# Designing a nanobody against a bacterial DUF2383 domain-containing protein

Target sequence: MPSSREDVKTRIDAIEESYEFFLAYAAQGLTSDQGSKSGGQLRGFLSKTETALDGLRSAFDSLVAEESLKPSDTWSDVLEVLERDASATLATVRLVSVQEGISSQLIDNLNANIHFRALLTDLFLMDELIGA

Starting nanobody, numbered sequentially along the chain: QVQLVESGGGLVQAGGSLRLSCAASGLTFSKRSVGWFRQAPGKEREFVAAISILGRPKYADSVKGRFTISRDNSKNTQYLQMNSLKPEDTAVYYCAASDGSLISSPGFEIYWGQGTQVTVSS

All structures and binding changes here are computational predictions, and none has been confirmed by measurement.

## G107→V

What does the mutation G107→V in the binder's CDR3 do? Computed binding stays about level, so the starting sequence remains the working design. Glycine offers a backbone hydrogen bond to the target's Q41, whereas valine packs against Q41, F21, K37 and S38. The neighboring binder residue P106 loses its contact with Q41, so gains and losses may cancel.

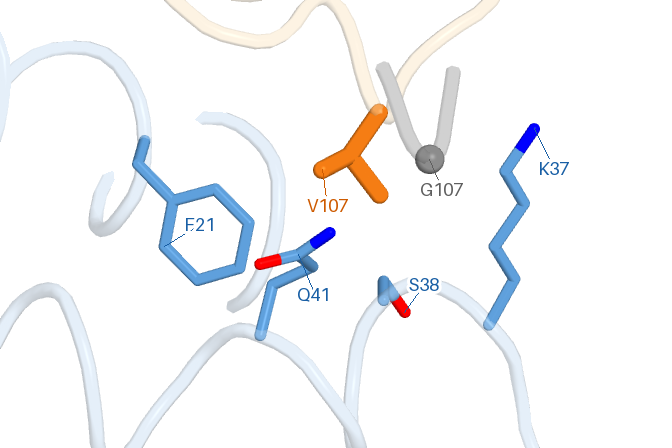
G107→V is shown near target F21, K37, S38 and Q41, with the old side chain in gray, the new one in orange and target residues in blue. Only one of the repeated predictions is pictured each time, with dashes for its possible hydrogen bonds; the text follows the consensus of the predictions, so the two can differ.

## S104→P/P106→L/G107→N

How does CDR3 respond to S104→P/P106→L/G107→N? The variant is predicted to bind more weakly and is set aside. In the working design, S104 grazes the target's E17 and F45, while P106 and G107 engage Q41. The variant cannot be placed reliably on the target. Moving a proline and replacing a flexible glycine could reshape the loop, but no single mutation can be blamed.

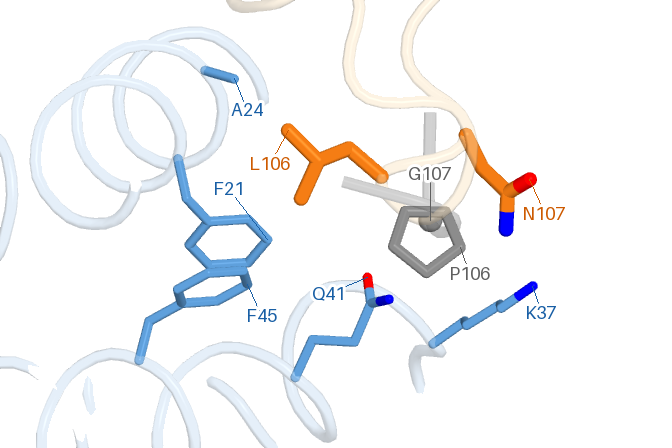
P106→L and G107→N are shown with target F21, A24, K37, Q41 and F45.

## L54→F

What happens with L54→F in CDR2? Computed binding goes up, and this variant becomes the working design. Like leucine, phenylalanine rests against the target's E16, Y19 and F124, and the binder's I103 now also touches target E17. With the partners of position 54 unchanged, the likely benefit is a better fit of the flat ring against the aromatic Y19 and F124.

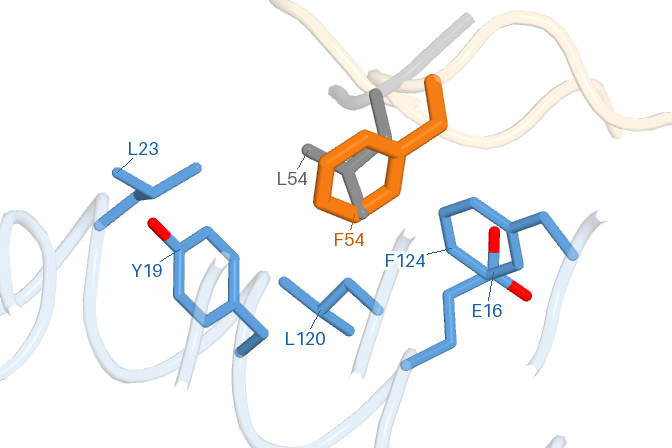
L54→F is shown with target E16, Y19, L23, L120 and F124.

## S33→D/G100→V/P106→T

What comes of S33→D/G100→V/P106→T, spanning CDR1 and CDR3? This variant is predicted to bind much more tightly, and all three mutations are carried forward.

G100 only brushes the target's E20 and A24, but valine packs against F21. T106 trades proline's packing on Q41 for a backbone hydrogen bond to it, and lies against F21 and F45. The binder's R56 gains a salt bridge to target D13, though S101 loses a hydrogen bond to E20. Covering the two phenylalanines plausibly helps, but the mutations are not tested separately. D33 puts a negative charge beside the target's negative E20, so the contacts do not explain any benefit from it.

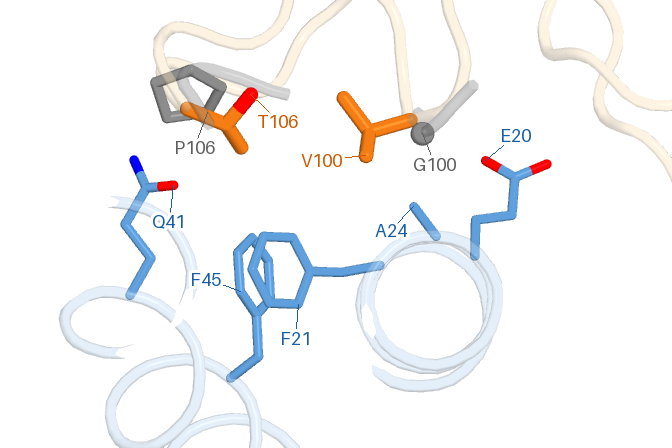
P106→T and G100→V are shown with target E20, F21, A24, Q41 and F45.

## D33→N/T106→E/G107→E

How does D33→N/T106→E/G107→E compare? Computed binding goes down sharply, and the working design stands. N33 replaces the like-charge pairing with a hydrogen bond to the target's E20, and E107 packs against K37, which glycine hardly reaches. However, E106 gives up threonine's contacts with F21 and F45 and only skims Q41. Putting a charge at this hydrophobic patch may cost more than the other changes return.

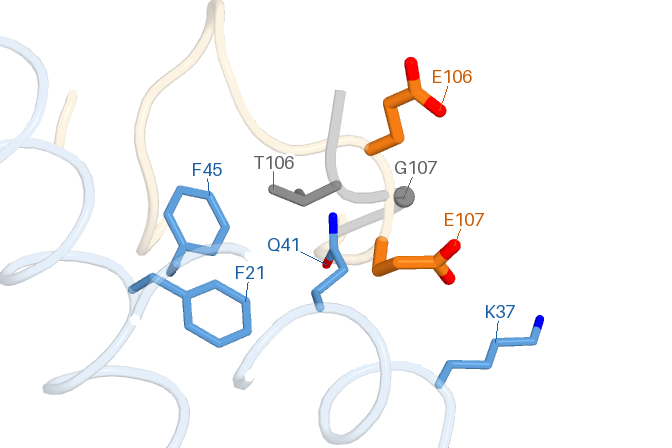
T106→E and G107→E are shown with target F21, K37, Q41 and F45.

## S52→A/S101→D/T106→I

What about S52→A/S101→D/T106→I, in CDR2 and CDR3? Much weaker binding is predicted, so the variant is dropped. No dependable binding arrangement emerges, which leaves only the old contacts to reason from. Alanine lacks the hydroxyl with which S52 can hydrogen-bond to the target's E16. Aspartate brings a negative charge to where S101 meets target E17, and isoleucine adds bulk where T106 meets F21 and F45. Any of these could contribute.

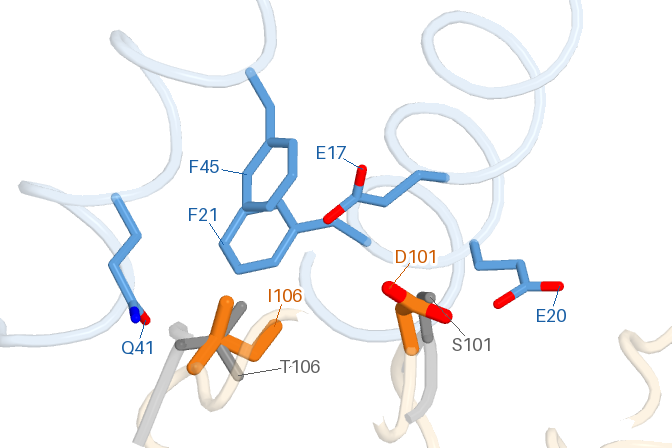
T106→I and S101→D are shown with target E17, E20, F21, Q41 and F45.

## F54→D/S104→L/T106→V

Where does F54→D/S104→L/T106→V lead? Computed binding falls steeply, and the mutations are not kept. The variant's position on the target is uncertain. Aspartate replaces the ring that lies against the target's Y19 and F124 with a charge that E16 could repel. Leucine lacks the hydroxyl of S104, which hydrogen-bonds to target E17. Valine is close to threonine in shape, but its own effect is hidden by the other two.

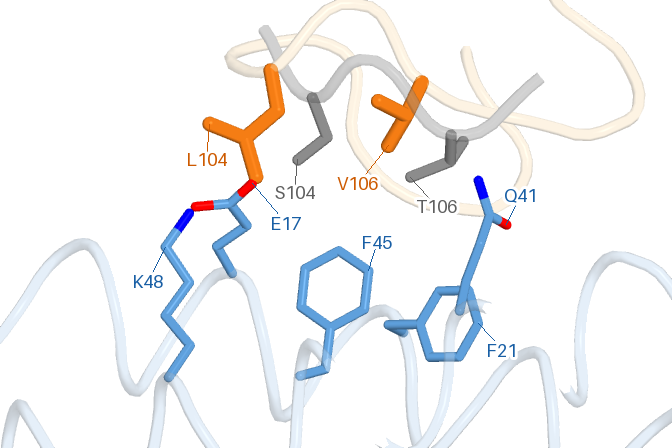
T106→V and S104→L, laid onto the working design's pose, are shown with target E17, F21, Q41, F45 and K48.

## S105→D

What is the effect of S105→D in CDR3? Predicted binding is essentially unchanged, and the working design keeps serine. S105 makes only glancing contact with the target's Q41, while D105 forms a backbone hydrogen bond to it. Such a bond needs no particular side chain, which may be why the added charge makes little difference.

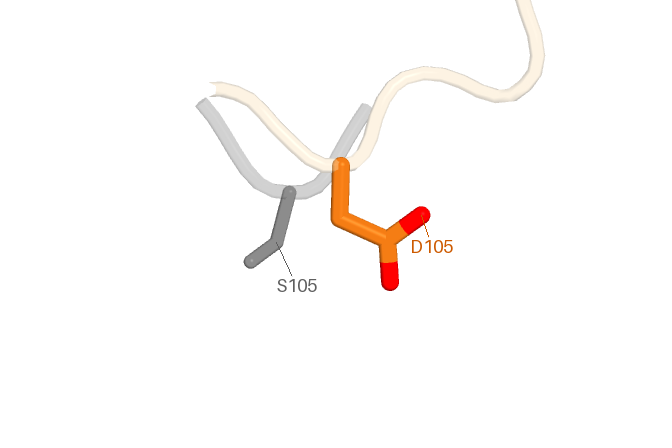
S105→D is shown with no target residue close enough to be drawn.

## I53→L/K58→R/F108→Y

How does I53→L/K58→R/F108→Y fare, with mutations in CDR2 and CDR3? It is predicted to bind far more weakly and is discarded. L53 keeps isoleucine's packing and backbone hydrogen bond with the target's E20. R58 forms salt bridges to D13 and E17 in place of lysine's bridge to E16. Y108 still lies against F21 and A24, but loses S38 and gains a hydrogen bond to Q28. The binder also shifts on the target, suggesting that even chemically similar replacements can together disturb the fit.

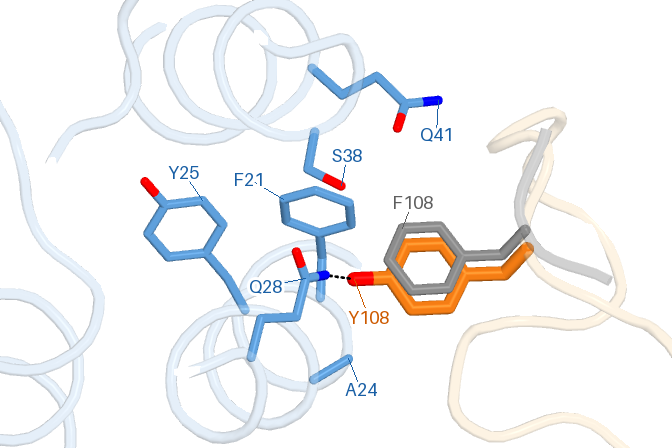
F108→Y is shown with target F21, A24, Y25, Q28, S38 and Q41.

## F54→V/R56→L/S105→F

What follows from F54→V/R56→L/S105→F? Computed binding goes down a long way, leaving the working design in place. The variant has no well-defined placement. R56 normally packs against the target's I12, E16 and F124 and forms salt bridges with D13, E16 and D127, which uncharged leucine cannot do. Valine offers Y19 and F124 less surface than F54 does, and F105 adds bulk near target Q41. The CDR2 losses are plausible causes, though neither is isolated.

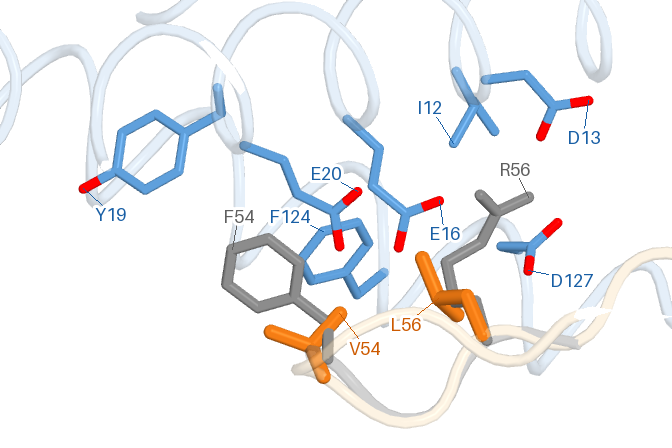
R56→L and F54→V, laid onto the working design's pose, are shown with target I12, D13, E16, Y19, E20, F124 and D127.

## D33→S/S52→T/F54→W

What does D33→S/S52→T/F54→W do to the CDR1 and CDR2 side? The variant is predicted to bind much more weakly and is not adopted. S33 removes the like charge near the target's E20 but makes no lasting contact. T52 preserves serine's interactions with E16, and W54 keeps phenylalanine's partners while also reaching L120.

Across the interface, the binder's S104 and T106 lose their hydrogen bonds to target E17 and Q41, although V100 gains contact with A24 and S101 with E20. The larger ring may alter how the binder sits, but these mixed changes do not clearly explain the drop.

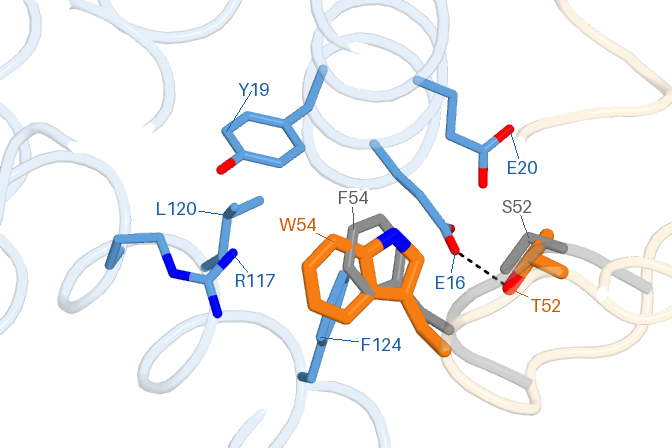
F54→W and S52→T are shown with target E16, Y19, E20, R117, L120 and F124.

## V100→P

How does V100→P in CDR3 turn out? Computed binding drops markedly, so valine stays. V100 packs against the target's F21, whereas the proline variant yields no trustworthy complex. Proline restricts the backbone and lacks an amide hydrogen, so it may distort the loop as well as disturb that contact. As a lone mutation, it shows that the prediction is sensitive to this position.

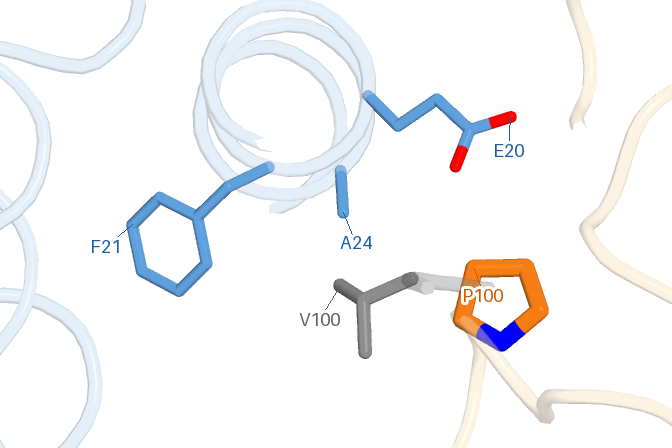
V100→P, laid onto the working design's pose, is shown with target E20, F21 and A24.

## R32→Y/S52→T/P57→L

What results from R32→Y/S52→T/P57→L in CDR1 and CDR2? Computed binding hardly moves, and the working design is retained. Binder positions 32 and 57 make no sustained contact with the target before or after. T52 packs against and hydrogen-bonds to the target's E16, just as serine does. Threonine therefore seems tolerated, which points toward D33→S, F54→W or their combination as the source of the earlier predicted loss.

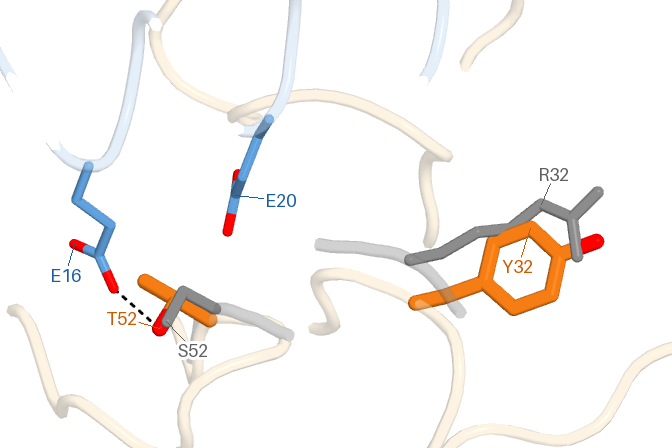
S52→T and R32→Y are shown with target E16 and E20.

## G107→V

What does G107→V do in the present working design? It is predicted to bind more tightly, and the mutation is kept. Glycine here only grazes the target's K37 and Q41. Valine packs against K37 and S38 and forms a backbone hydrogen bond to Q41, while the binder's T106 loses its own. The same mutation makes no clear difference in the starting design, so its value appears to depend on context, perhaps on V100 and T106 in the same loop.

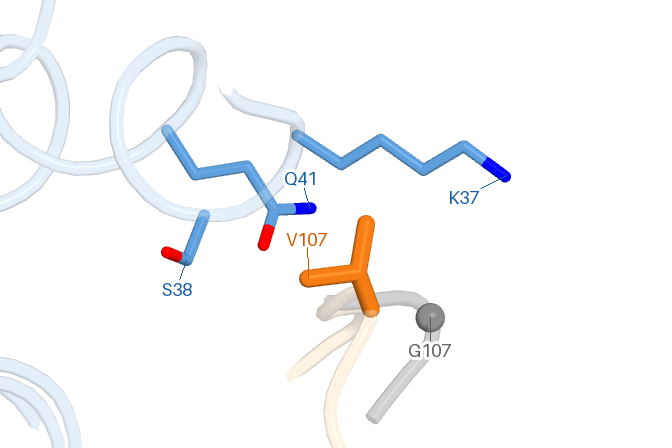
G107→V is shown with target K37, S38 and Q41.

## F54→W/K58→N/F108→I

And what of F54→W/K58→N/F108→I? Computed binding goes down heavily, and the variant is left behind. Its placement is too uncertain to assign contacts. Tryptophan enlarges the ring at the target's Y19 and F124, and asparagine shortens and neutralizes K58, which lies against target D13. Isoleucine removes the F108 ring that spans F21, A24, Q28 and S38. Both tryptophan variants lose predicted binding, but each carries other mutations.

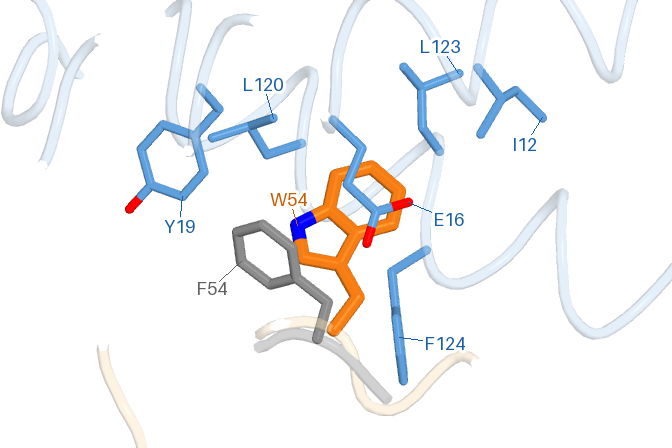
F54→W is shown with target I12, E16, Y19, L120, L123 and F124.

## What this target wants from a binder

The best design overall carries S33→D/L54→F/G100→V/P106→T/G107→V. It is predicted to bind much more tightly than the starting nanobody, with a confidently modelled interface.

Final sequence: QVQLVESGGGLVQAGGSLRLSCAASGLTFSKRDVGWFRQAPGKEREFVAAISIFGRPKYADSVKGRFTISRDNSKNTQYLQMNSLKPEDTAVYYCAASDVSLISSTVFEIYWGQGTQVTVSS

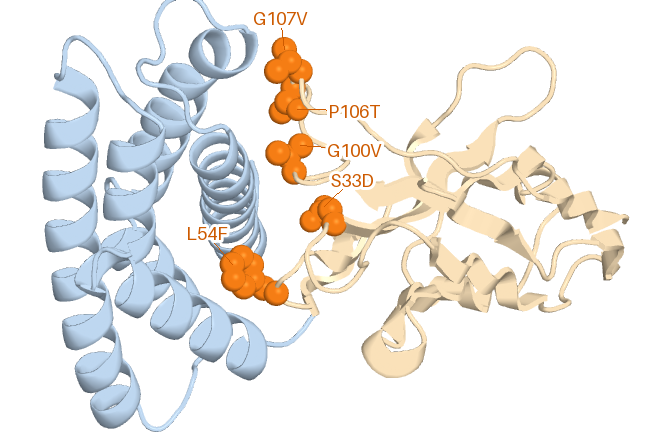
The whole final complex is shown with the target in pale blue, the binder in pale orange and the side chains that differ from the start as orange spheres.

The predictions favor a binder that covers two aromatic patches on the target's helices and complements the acidic residues nearby. In CDR2, phenylalanine at 54 suits the target's Y19 and F124. R56 supplies a long, positive side chain for D13, E16 and D127, with K58 also against D13. Position 52 accepts serine or threonine for hydrogen bonding to E16, while I53 meets E20.

In CDR3, the predictions favor compact, uncharged, branched side chains. V100 and T106 cover the target's F21, with T106 also reaching F45, and V107 helps in this setting by packing against K37 and S38. The F108 ring extends across F21, A24, Q28 and S38. Small serines at 101 and 104 sit by target E17, and backbone hydrogen bonds link the loop to E20 and Q41.

The clearest thing to avoid is proline at binder position 100. Combined mutations also argue, less directly, against acidic residues at 54, 101 or 106, against removing the charge of R56, and against replacing F54 or F108. D33 remains unexplained: it sits near a like charge, yet both variants that replace it are predicted to bind much more weakly, each with other mutations present.